Mutating an antibody Fv against a Pseudomonas DUF7716 domain-containing protein

Target sequence, possibly a single domain of the full protein: MKTYSIREVLEDIHVMPDSWFYLPDAPWTLDTRGAFSLDSRDFPPESTDYLPPQVASDGWKETLDTPMIEDVISNANQQLRGGATVEDCFEAFKFYYENDAFKVF

Starting Fv: VH: QVQLVQSGAEVKKPGSSVKVSCKASGYNFIHRYIHWVRQAPGQGLEWIGVIYPKDGETAYNQKFKGRATITADKSTSTAYMELSSLRSEDTAVYYCARARGSRSILGDGFSVWGQGTLVTVSS VL: QIQLTQSPSSLSASVGDRVTITCSASSSVRFMYWYQQKPGKAPKAWIYKTSNLQSGVPSRFSGSGSGTDYTLTISSLQPEDFATYYCQQASDDPITFGGGTKVEIK

Modelled complex:
Amino acid sequence: MKTYSIREVLEDIHVMPDSWFYLPDAPWTLDTRGAFSLDSRDFPPESTDYLPPQVASDGWKETLDTPMIEDVISNANQQLRGGATVEDCFEAFKFYYENDAFKVF
Amino acid sequence: QVQLVQSGAEVKKPGSSVKVSCKASGYNFIHRYIHWVRQAPGQGLEWIGVIYPKDGETAYNQKFKGRATITADKSTSTAYMELSSLRSEDTAVYYCARARGSRSILGDGFSVWGQGTLVTVSS
Amino acid sequence: QIQLTQSPSSLSASVGDRVTITCSASSSVRFMYWYQQKPGKAPKAWIYKTSNLQSGVPSRFSGSGSGTDYTLTISSLQPEDFATYYCQQASDDPITFGGGTKVEIK
């Protein structure tokens, strides 16, 4: 199973798998590692087959999928005239996860 | 801010059709499912169907299949629901709703709702 | 299709009371979703994925459950909680809602 830090995902979203990004419980940092995996809703309600056993036992949860992360980054850059840092994108990612809405800078 | 703004109230005769619009703003329109739900006066909520605006994929509650048509116009960020062969029991408030981010067509709940469009069907 | 049965259909309670609303599914679902609706208004997202409060929802609300049996609880009822609450499943097509629970303040 391939893992990525949040930094790697935010800096290189266009080369990431097109699926859900799974993370351990908050709090997160840019060095927190996650993994891309399947949609839990495609599986029976009692199943954890959408995740590898290693991370299923650790209780990792879906956060944003690839298109949503792209939208978060694109929106942050639009607001900041193309100057969004990875730190800006991280704050926008956390805000979007918590609020289902774009952060206003 | 995310917002769904629907077209105004309609009064229709039985046998006619109605087309309700839902203009989205504040997010990337093509990346989120838009659902349609109705509520007859004093009644509960009933799901009509869904569209994924990026590719136009739809699914319908079987109760409405053949009468309901859900479409999206990517250039105007607007979804539409058309209901044909109207009957008095189609009198309801019609809502559009955006799903939470999800890859499943059935979605992960409806995080944002339009204000509703009252459609009254009477002779 | 999955039928959702809410109980009770209505209730009256005093400010400060603990209120529990149940939602029973005809077969197992992965998550339950809850909406609050006030008269003349659109529904509002309230609880998603069984137990997560939508942003802005007061902490006196909680959701729990698994399989077929789910609850929404208000630990200390407030006047602004007067509304109808609906449960919803999205585990199987078609999406279905419970019949609603109207909460009235005495």

The site on the target was rich in acidic residues, including D18, E62, D65, D71 and D100. It also offered nonpolar surface at W20, P67, M68 and F102, and a stretch from S40 to S47 containing the basic R41 and the prolines P44 and P45.

Binder residues are marked HC (heavy chain) or LC (light chain), and unmarked residues belong to the target. Numbering is sequential along each chain and follows no antibody scheme. Every structure and every effect on binding described here was predicted by computation, with nothing measured. A script chose the mutations, and each variant was compared with the template, the best design up to that point, beginning with the starting Fv.

The first variant was HC R100K + LC F31P. HC R100, in CDR-H3, lay against target D100, while LC F31, in CDR-L1, only grazed S40 and R41. The variant ranked worse. It could not be placed reliably on the target, so its contacts were unknown. Lysine keeps the charge but lacks arginine's flat guanidinium group, and proline restricts the backbone, so either could have been responsible.

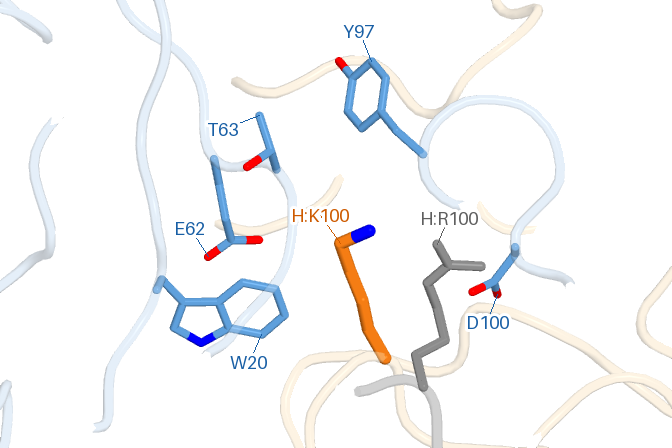
HC R100K near target W20, E62 and D100, with the old side chain in gray, the new one in orange and target residues in blue. In every panel, a dashed line is a polar contact in that particular model; some don't hold up in repeat predictions, and the text doesn't count them.

HC G101Y + HC D108W put two aromatic residues into CDR-H3. The glycine had been just within reach of target W20 and D100. The aspartate had formed a salt bridge with R41, though it sat near the like charge of E62. Predicted affinity fell sharply, and no dependable binding mode emerged. The rings may have crowded the loop, and tryptophan could not have replaced the charge pairing.

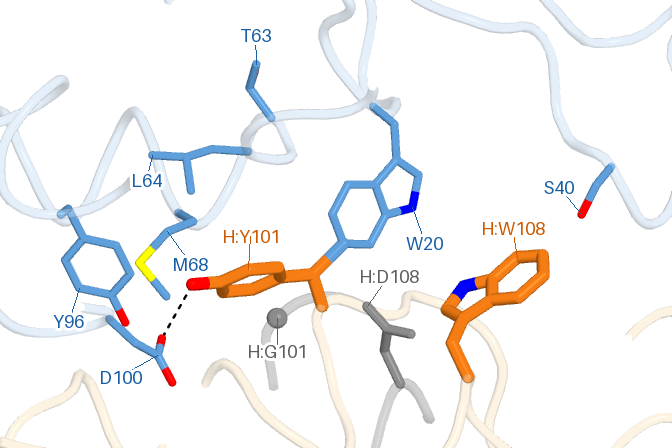
HC G101Y + HC D108W among target W20, S40, M68 and D100.

In HC S102W + LC R30I, the serine had lightly brushed target W20, D39, R41 and M68. The CDR-L1 arginine had hydrogen-bonded to the backbone of S40, P44 and S47 and rested against S40 and P45. This was a much poorer predicted binder, with an uncertain placement. Isoleucine's side chain cannot donate hydrogen bonds, and tryptophan may have been too large, but the two effects could not be separated.

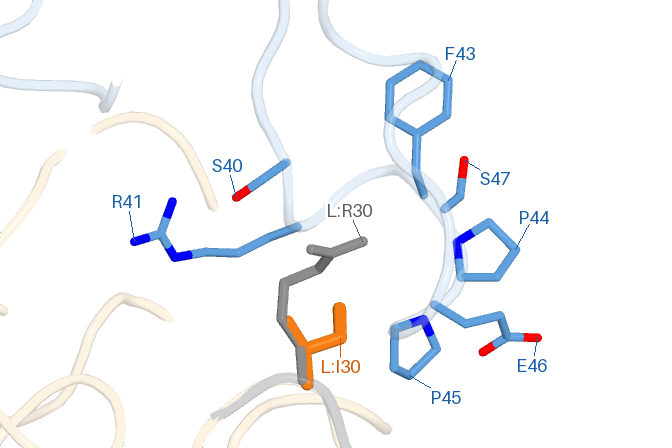
LC R30I, overlaid on the template's pose, beside target S40, P44, P45 and S47.

HC R32Y changed a CDR-H1 arginine that leaned on target M68, hydrogen-bonded to Y96 and formed a salt bridge with D100. On its own, the mutation was predicted to weaken binding greatly. The model gave no trustworthy complex. Tyrosine can both pack and hydrogen-bond, so the missing feature was probably arginine's positive charge or its flexible reach.

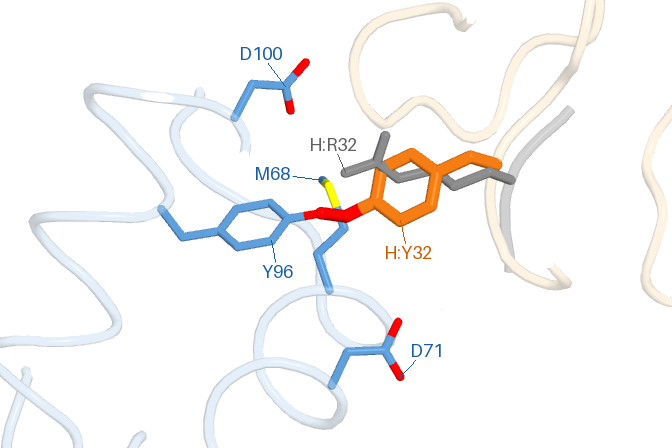
HC R32Y with target M68, D71, Y96 and D100.

HC G101F + LC S28W altered two residues with only marginal contacts, the glycine to target W20 and D100 and the CDR-L1 serine to P45. The pair ranked far worse and had no well-defined position on the target. Both variants with a ring at HC 101 had now fared badly, suggesting a need for little bulk or a flexible backbone there, although each carried another mutation.

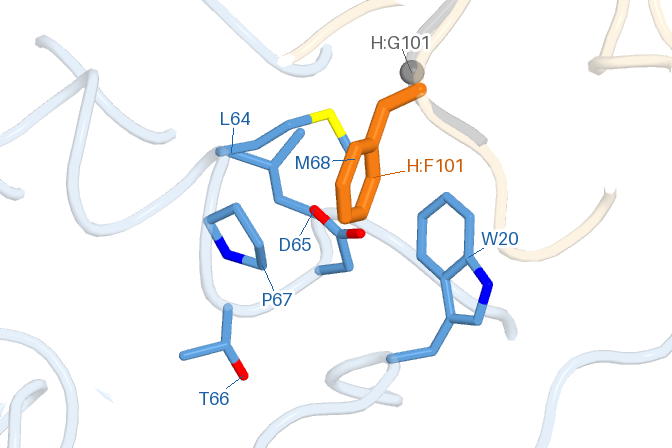
HC G101F, overlaid on the template's pose, near target W20, D65, P67 and M68.

Next came HC H31R + LC S91D. The CDR-H1 histidine sat against target P67 and D71 and hydrogen-bonded to D71, whereas the CDR-L3 serine had no lasting contact. Predicted affinity fell. HC R31 formed salt bridges with E70 and D71, and LC D91 skimmed P45. Elsewhere, HC S104 gained a hydrogen bond to R41, and LC F31 settled against S40 and Y50. These gains did not explain the result, and showed that added salt bridges need not improve a prediction.

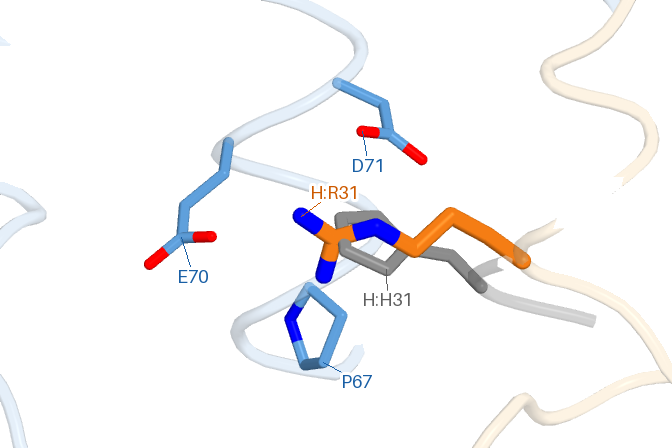
HC H31R facing target P67, E70 and D71.

HC N28Y + HC S104N replaced a CDR-H1 asparagine that touched and hydrogen-bonded to target D71, along with a CDR-H3 serine that lay against R41. The variant ranked better and became the template. HC Y28 spread across D71, N75 and F102 and hydrogen-bonded to N75 and Q78, while HC N104 made only faint contact with R41. The tyrosine's ring and hydroxyl seemed well suited to this partly polar helical surface, though neither mutation was tested alone.

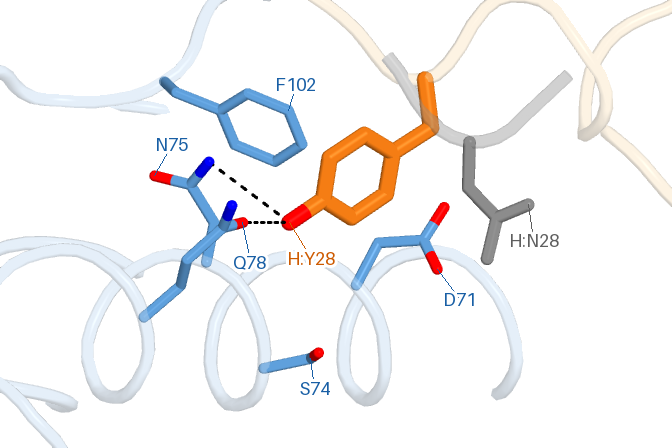
HC N28Y with target D71, N75, Q78 and F102.

HC R100A + LC S28V was made on the new template, in which HC R100 lay against target W20 and formed a salt bridge with E62, and LC S28 grazed P45 and E46. The result was a poorer predicted binder. HC A100 scarcely reached W20 and M68, while LC V28 made firmer contact with P45. That small nonpolar gain probably could not make up for the arginine's packing and charge.

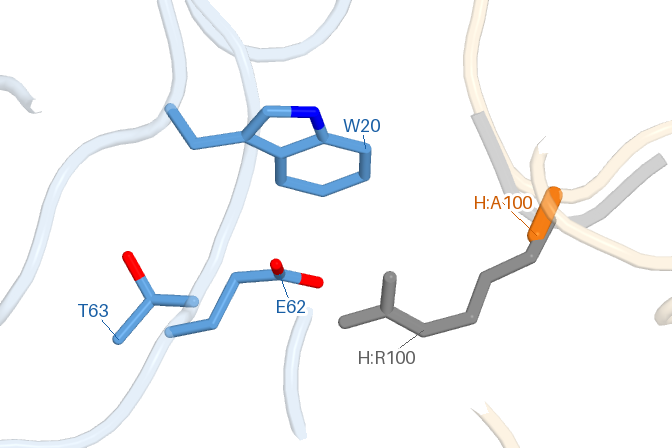
HC R100A beside target W20, E62 and T63.

HC R98K + LC V29F involved a CDR-H3 arginine salt-bridged to target D100 and a CDR-L1 valine at the edge of P45. It ranked far worse, and the model could not settle on a complex. The shorter lysine may have missed the geometry of the salt bridge, or the phenylalanine may have distorted CDR-L1.

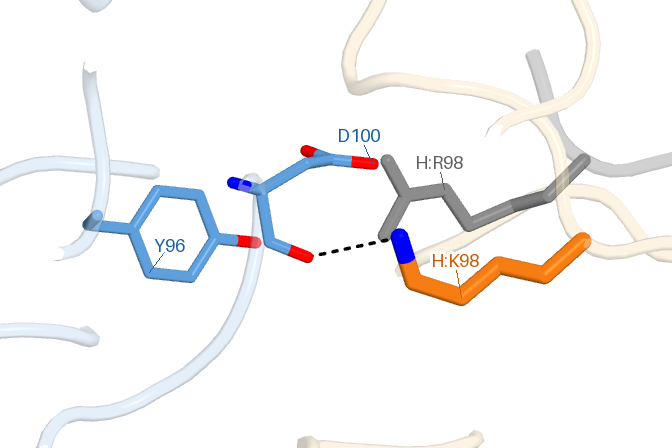
HC R98K near target Y96 and D100.

HC R103L changed a CDR-H3 arginine with salt bridges to target D18 and D39 and a hydrogen bond to the D18 backbone. It also contacted S19, D65 and P67 and lay near the positive R41. Predicted affinity rose, and the mutation was carried forward. HC L103 nestled against D18, S19, W20, D65 and P67. Leucine probably relieved repulsion from R41 while fitting the nonpolar surface, and the lost salt bridges may have been worth little after the cost of removing water from the charges.

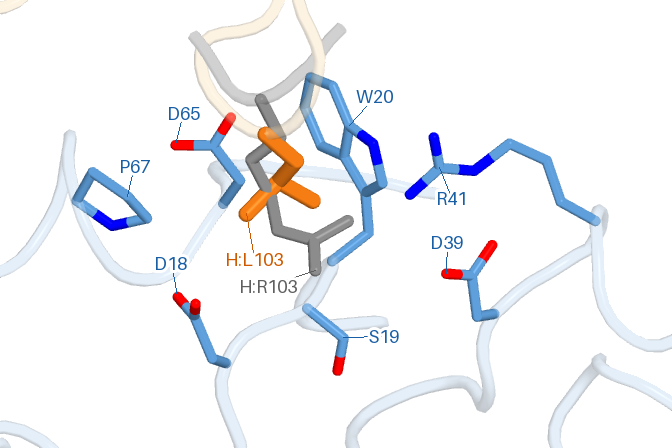
HC R103L among target D18, W20, D39, R41 and P67.

HC L103R + LC R30Q exchanged that leucine, with its contacts around target W20 and P67, and the CDR-L1 arginine, which now hydrogen-bonded to the backbone of S40 and F43 and touched R41 and P45. The combination was predicted to weaken binding substantially. HC R103 recovered its salt bridges to D18 and D39, along with its closeness to R41. LC Q30 kept the bond to S40 but lost the one to F43. The earlier single mutation implicated HC R103, and the shorter, neutral glutamine may have added to the loss.

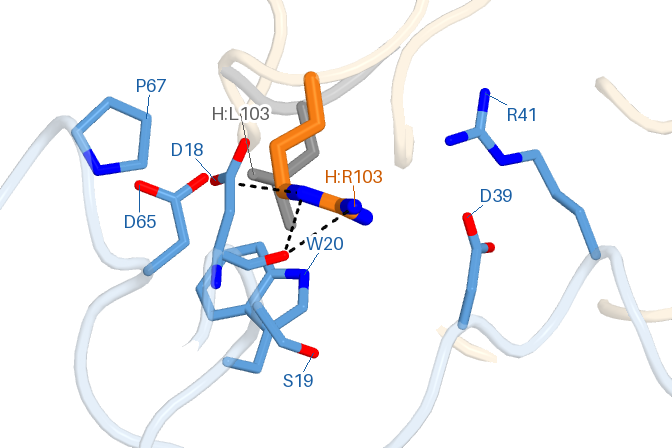
HC L103R with target D18, W20, D39 and R41.

In HC A99L + LC S91Y, neither original residue, in CDR-H3 and CDR-L3 respectively, had a persistent target contact. This was a better predicted binder, and both mutations entered the template. LC Y91 rested on target P45, while HC L99 still made no stable contact. LC R30 gained a hydrogen bond to the P44 backbone but lost its packing with R41; HC L103 likewise eased off W20, and LC S28 off P45. Aromatic rings pair well with proline, which may explain the gain, but an indirect effect of HC L99 on its loop remained possible.

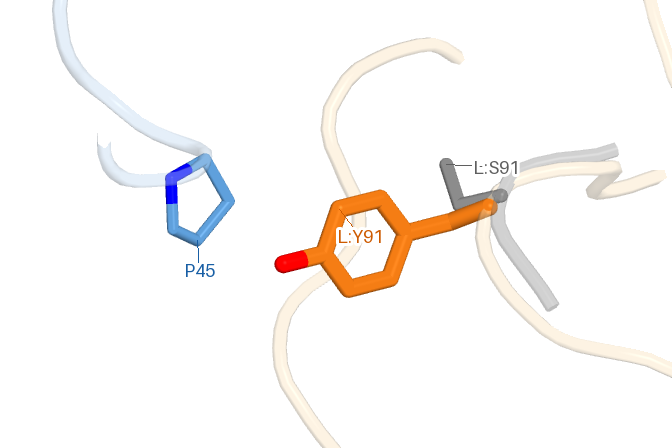
LC S91Y next to target P45.

HC Y28N + HC L103R restored two starting residues. The tyrosine had covered target D71, N75 and F102 and hydrogen-bonded to N75 and Q78, and the leucine had touched D18, S19, D65 and P67. Predicted affinity dropped steeply. HC N28 reached only D71, HC R103 paired again with D18 and D39, and HC V2 picked up a contact with A101. Reduced coverage of the helix probably compounded the cost of the arginine.

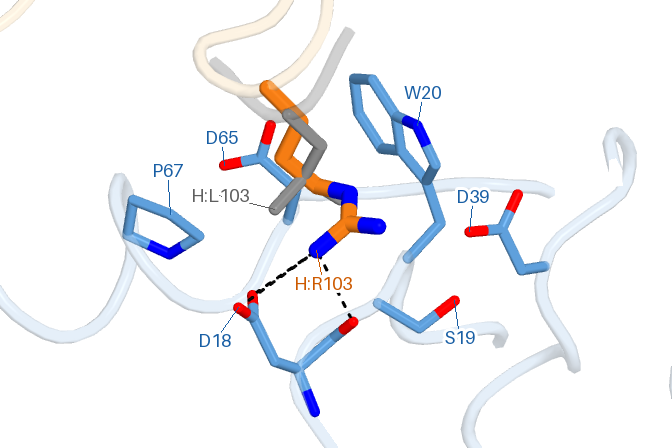
HC L103R near target D18, D39, D65 and P67.

HC Y28N + HC N104S removed the same tyrosine from target D71, N75, Q78 and F102, together with an asparagine that now lay against R41. The variant ranked worse. HC N28 was again confined to D71, HC S104 only brushed R41, and HC V2 contacted A101. This reversed the earlier paired change and suggested that its benefit persisted in the newer template, still without separating the two positions.

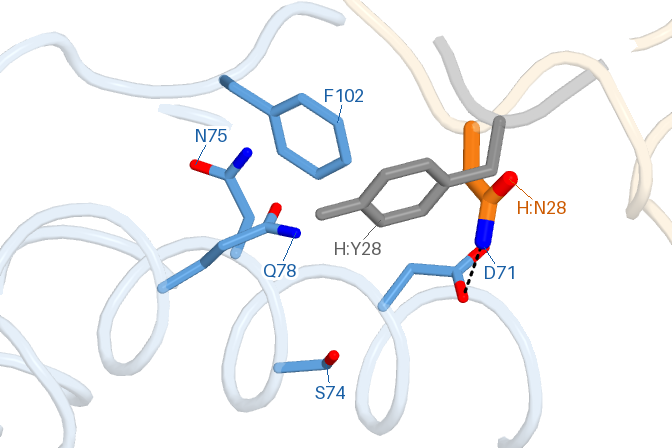
HC Y28N beside target D71, N75, Q78 and F102.

HC R32E + HC R100Y replaced two arginines. HC R32 contacted target M68 and hydrogen-bonded to Y96, and HC R100 lay against W20 and paired with E62. A far poorer predicted binder resulted, with no reliable orientation on the target. Removing two positive charges and adding a negative one probably suited this acidic site badly.

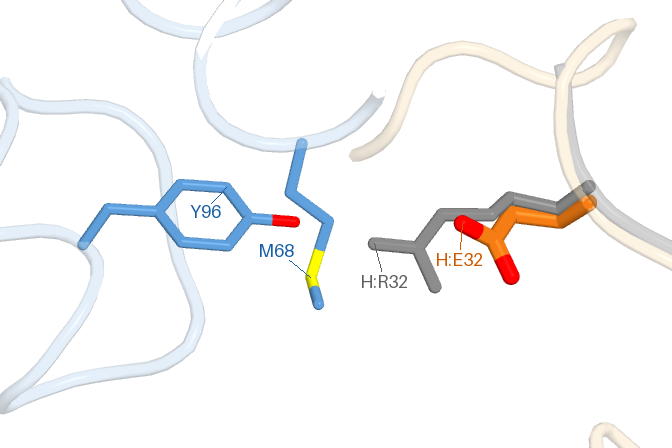
HC R32E, overlaid on the template's pose, with target M68 and Y96.

HC R32Y + HC R98Y substituted the arginine at target M68 and Y96 and the one salt-bridged to D100. It ranked far worse, and its interface could not be modelled with confidence. HC R32Y alone had been very damaging in the starting Fv, so any further cost of losing HC R98 was plausible but unresolved.

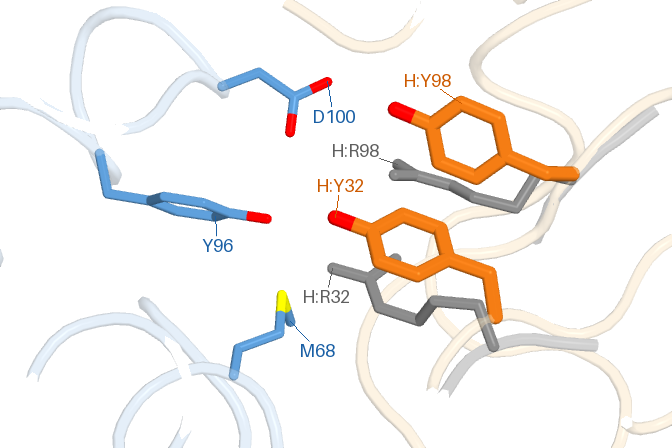
HC R32Y + HC R98Y, overlaid on the template's pose, near target M68, Y96 and D100.

HC Y28N + LC R30Q changed the tyrosine spanning target D71, N75, Q78 and F102, and the arginine that bonded to the backbone of S40, F43 and P44 and leaned on S40 and P45. Predicted affinity fell a long way, and the placement was uncertain. Loosening two separate parts of the interface at once may have left too little to hold the Fv in position.

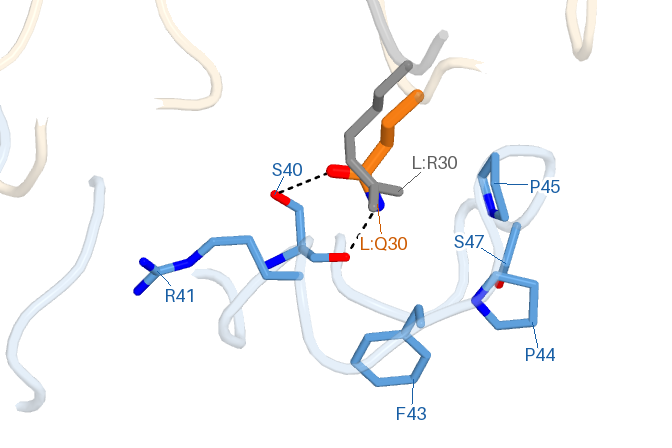
LC R30Q alongside target S40, F43, P44 and P45.

The best design overall was the template carrying HC N28Y + HC A99L + HC R103L + HC S104N + LC S91Y. It ranked far better than the starting Fv, and its interface was predicted with confidence.

Final Fv: VH: QVQLVQSGAEVKKPGSSVKVSCKASGYYFIHRYIHWVRQAPGQGLEWIGVIYPKDGETAYNQKFKGRATITADKSTSTAYMELSSLRSEDTAVYYCARLRGSLNILGDGFSVWGQGTLVTVSS VL: QIQLTQSPSSLSASVGDRVTITCSASSSVRFMYWYQQKPGKAPKAWIYKTSNLQSGVPSRFSGSGSGTDYTLTISSLQPEDFATYYCQQAYDDPITFGGGTKVEIK

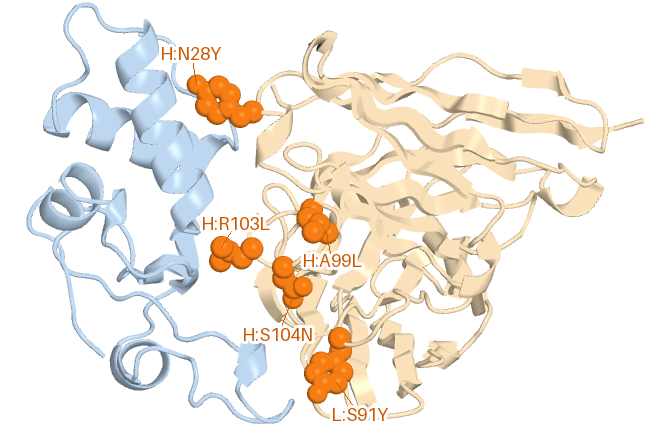
The whole final complex, with the target in pale blue, the binder in pale orange and side chains that differ from the start as orange spheres.

Taken together, the predictions favored a binder that met this acidic site with well-placed positive side chains. The clearest case was HC R32, at target M68 and Y96. HC R98 at D100, HC R100 at W20 and E62, and LC R30 along the backbone of S40, F43 and P44 also appeared important, though they were changed only in pairs. Supporting contacts came from HC H31 at D71, HC S102 at D65 and P67, HC D108 at W20, and LC K49 at E62. Positive charge was not preferred everywhere: at HC 103, near target R41, leucine ranked above an arginine that made salt bridges.

The predictions also favored tyrosine at HC 28, offering a ring to F102 and hydrogen bonds to N75 and Q78, and tyrosine at LC 91 against P45, each together with its partner mutation, HC S104N and HC A99L respectively. They disfavored variants that put large aromatics at HC 101, 102 or 108, reversed the charge at HC 32, or replaced the arginines at HC 32, 98 and 100 or LC 30, even where lysine preserved the charge.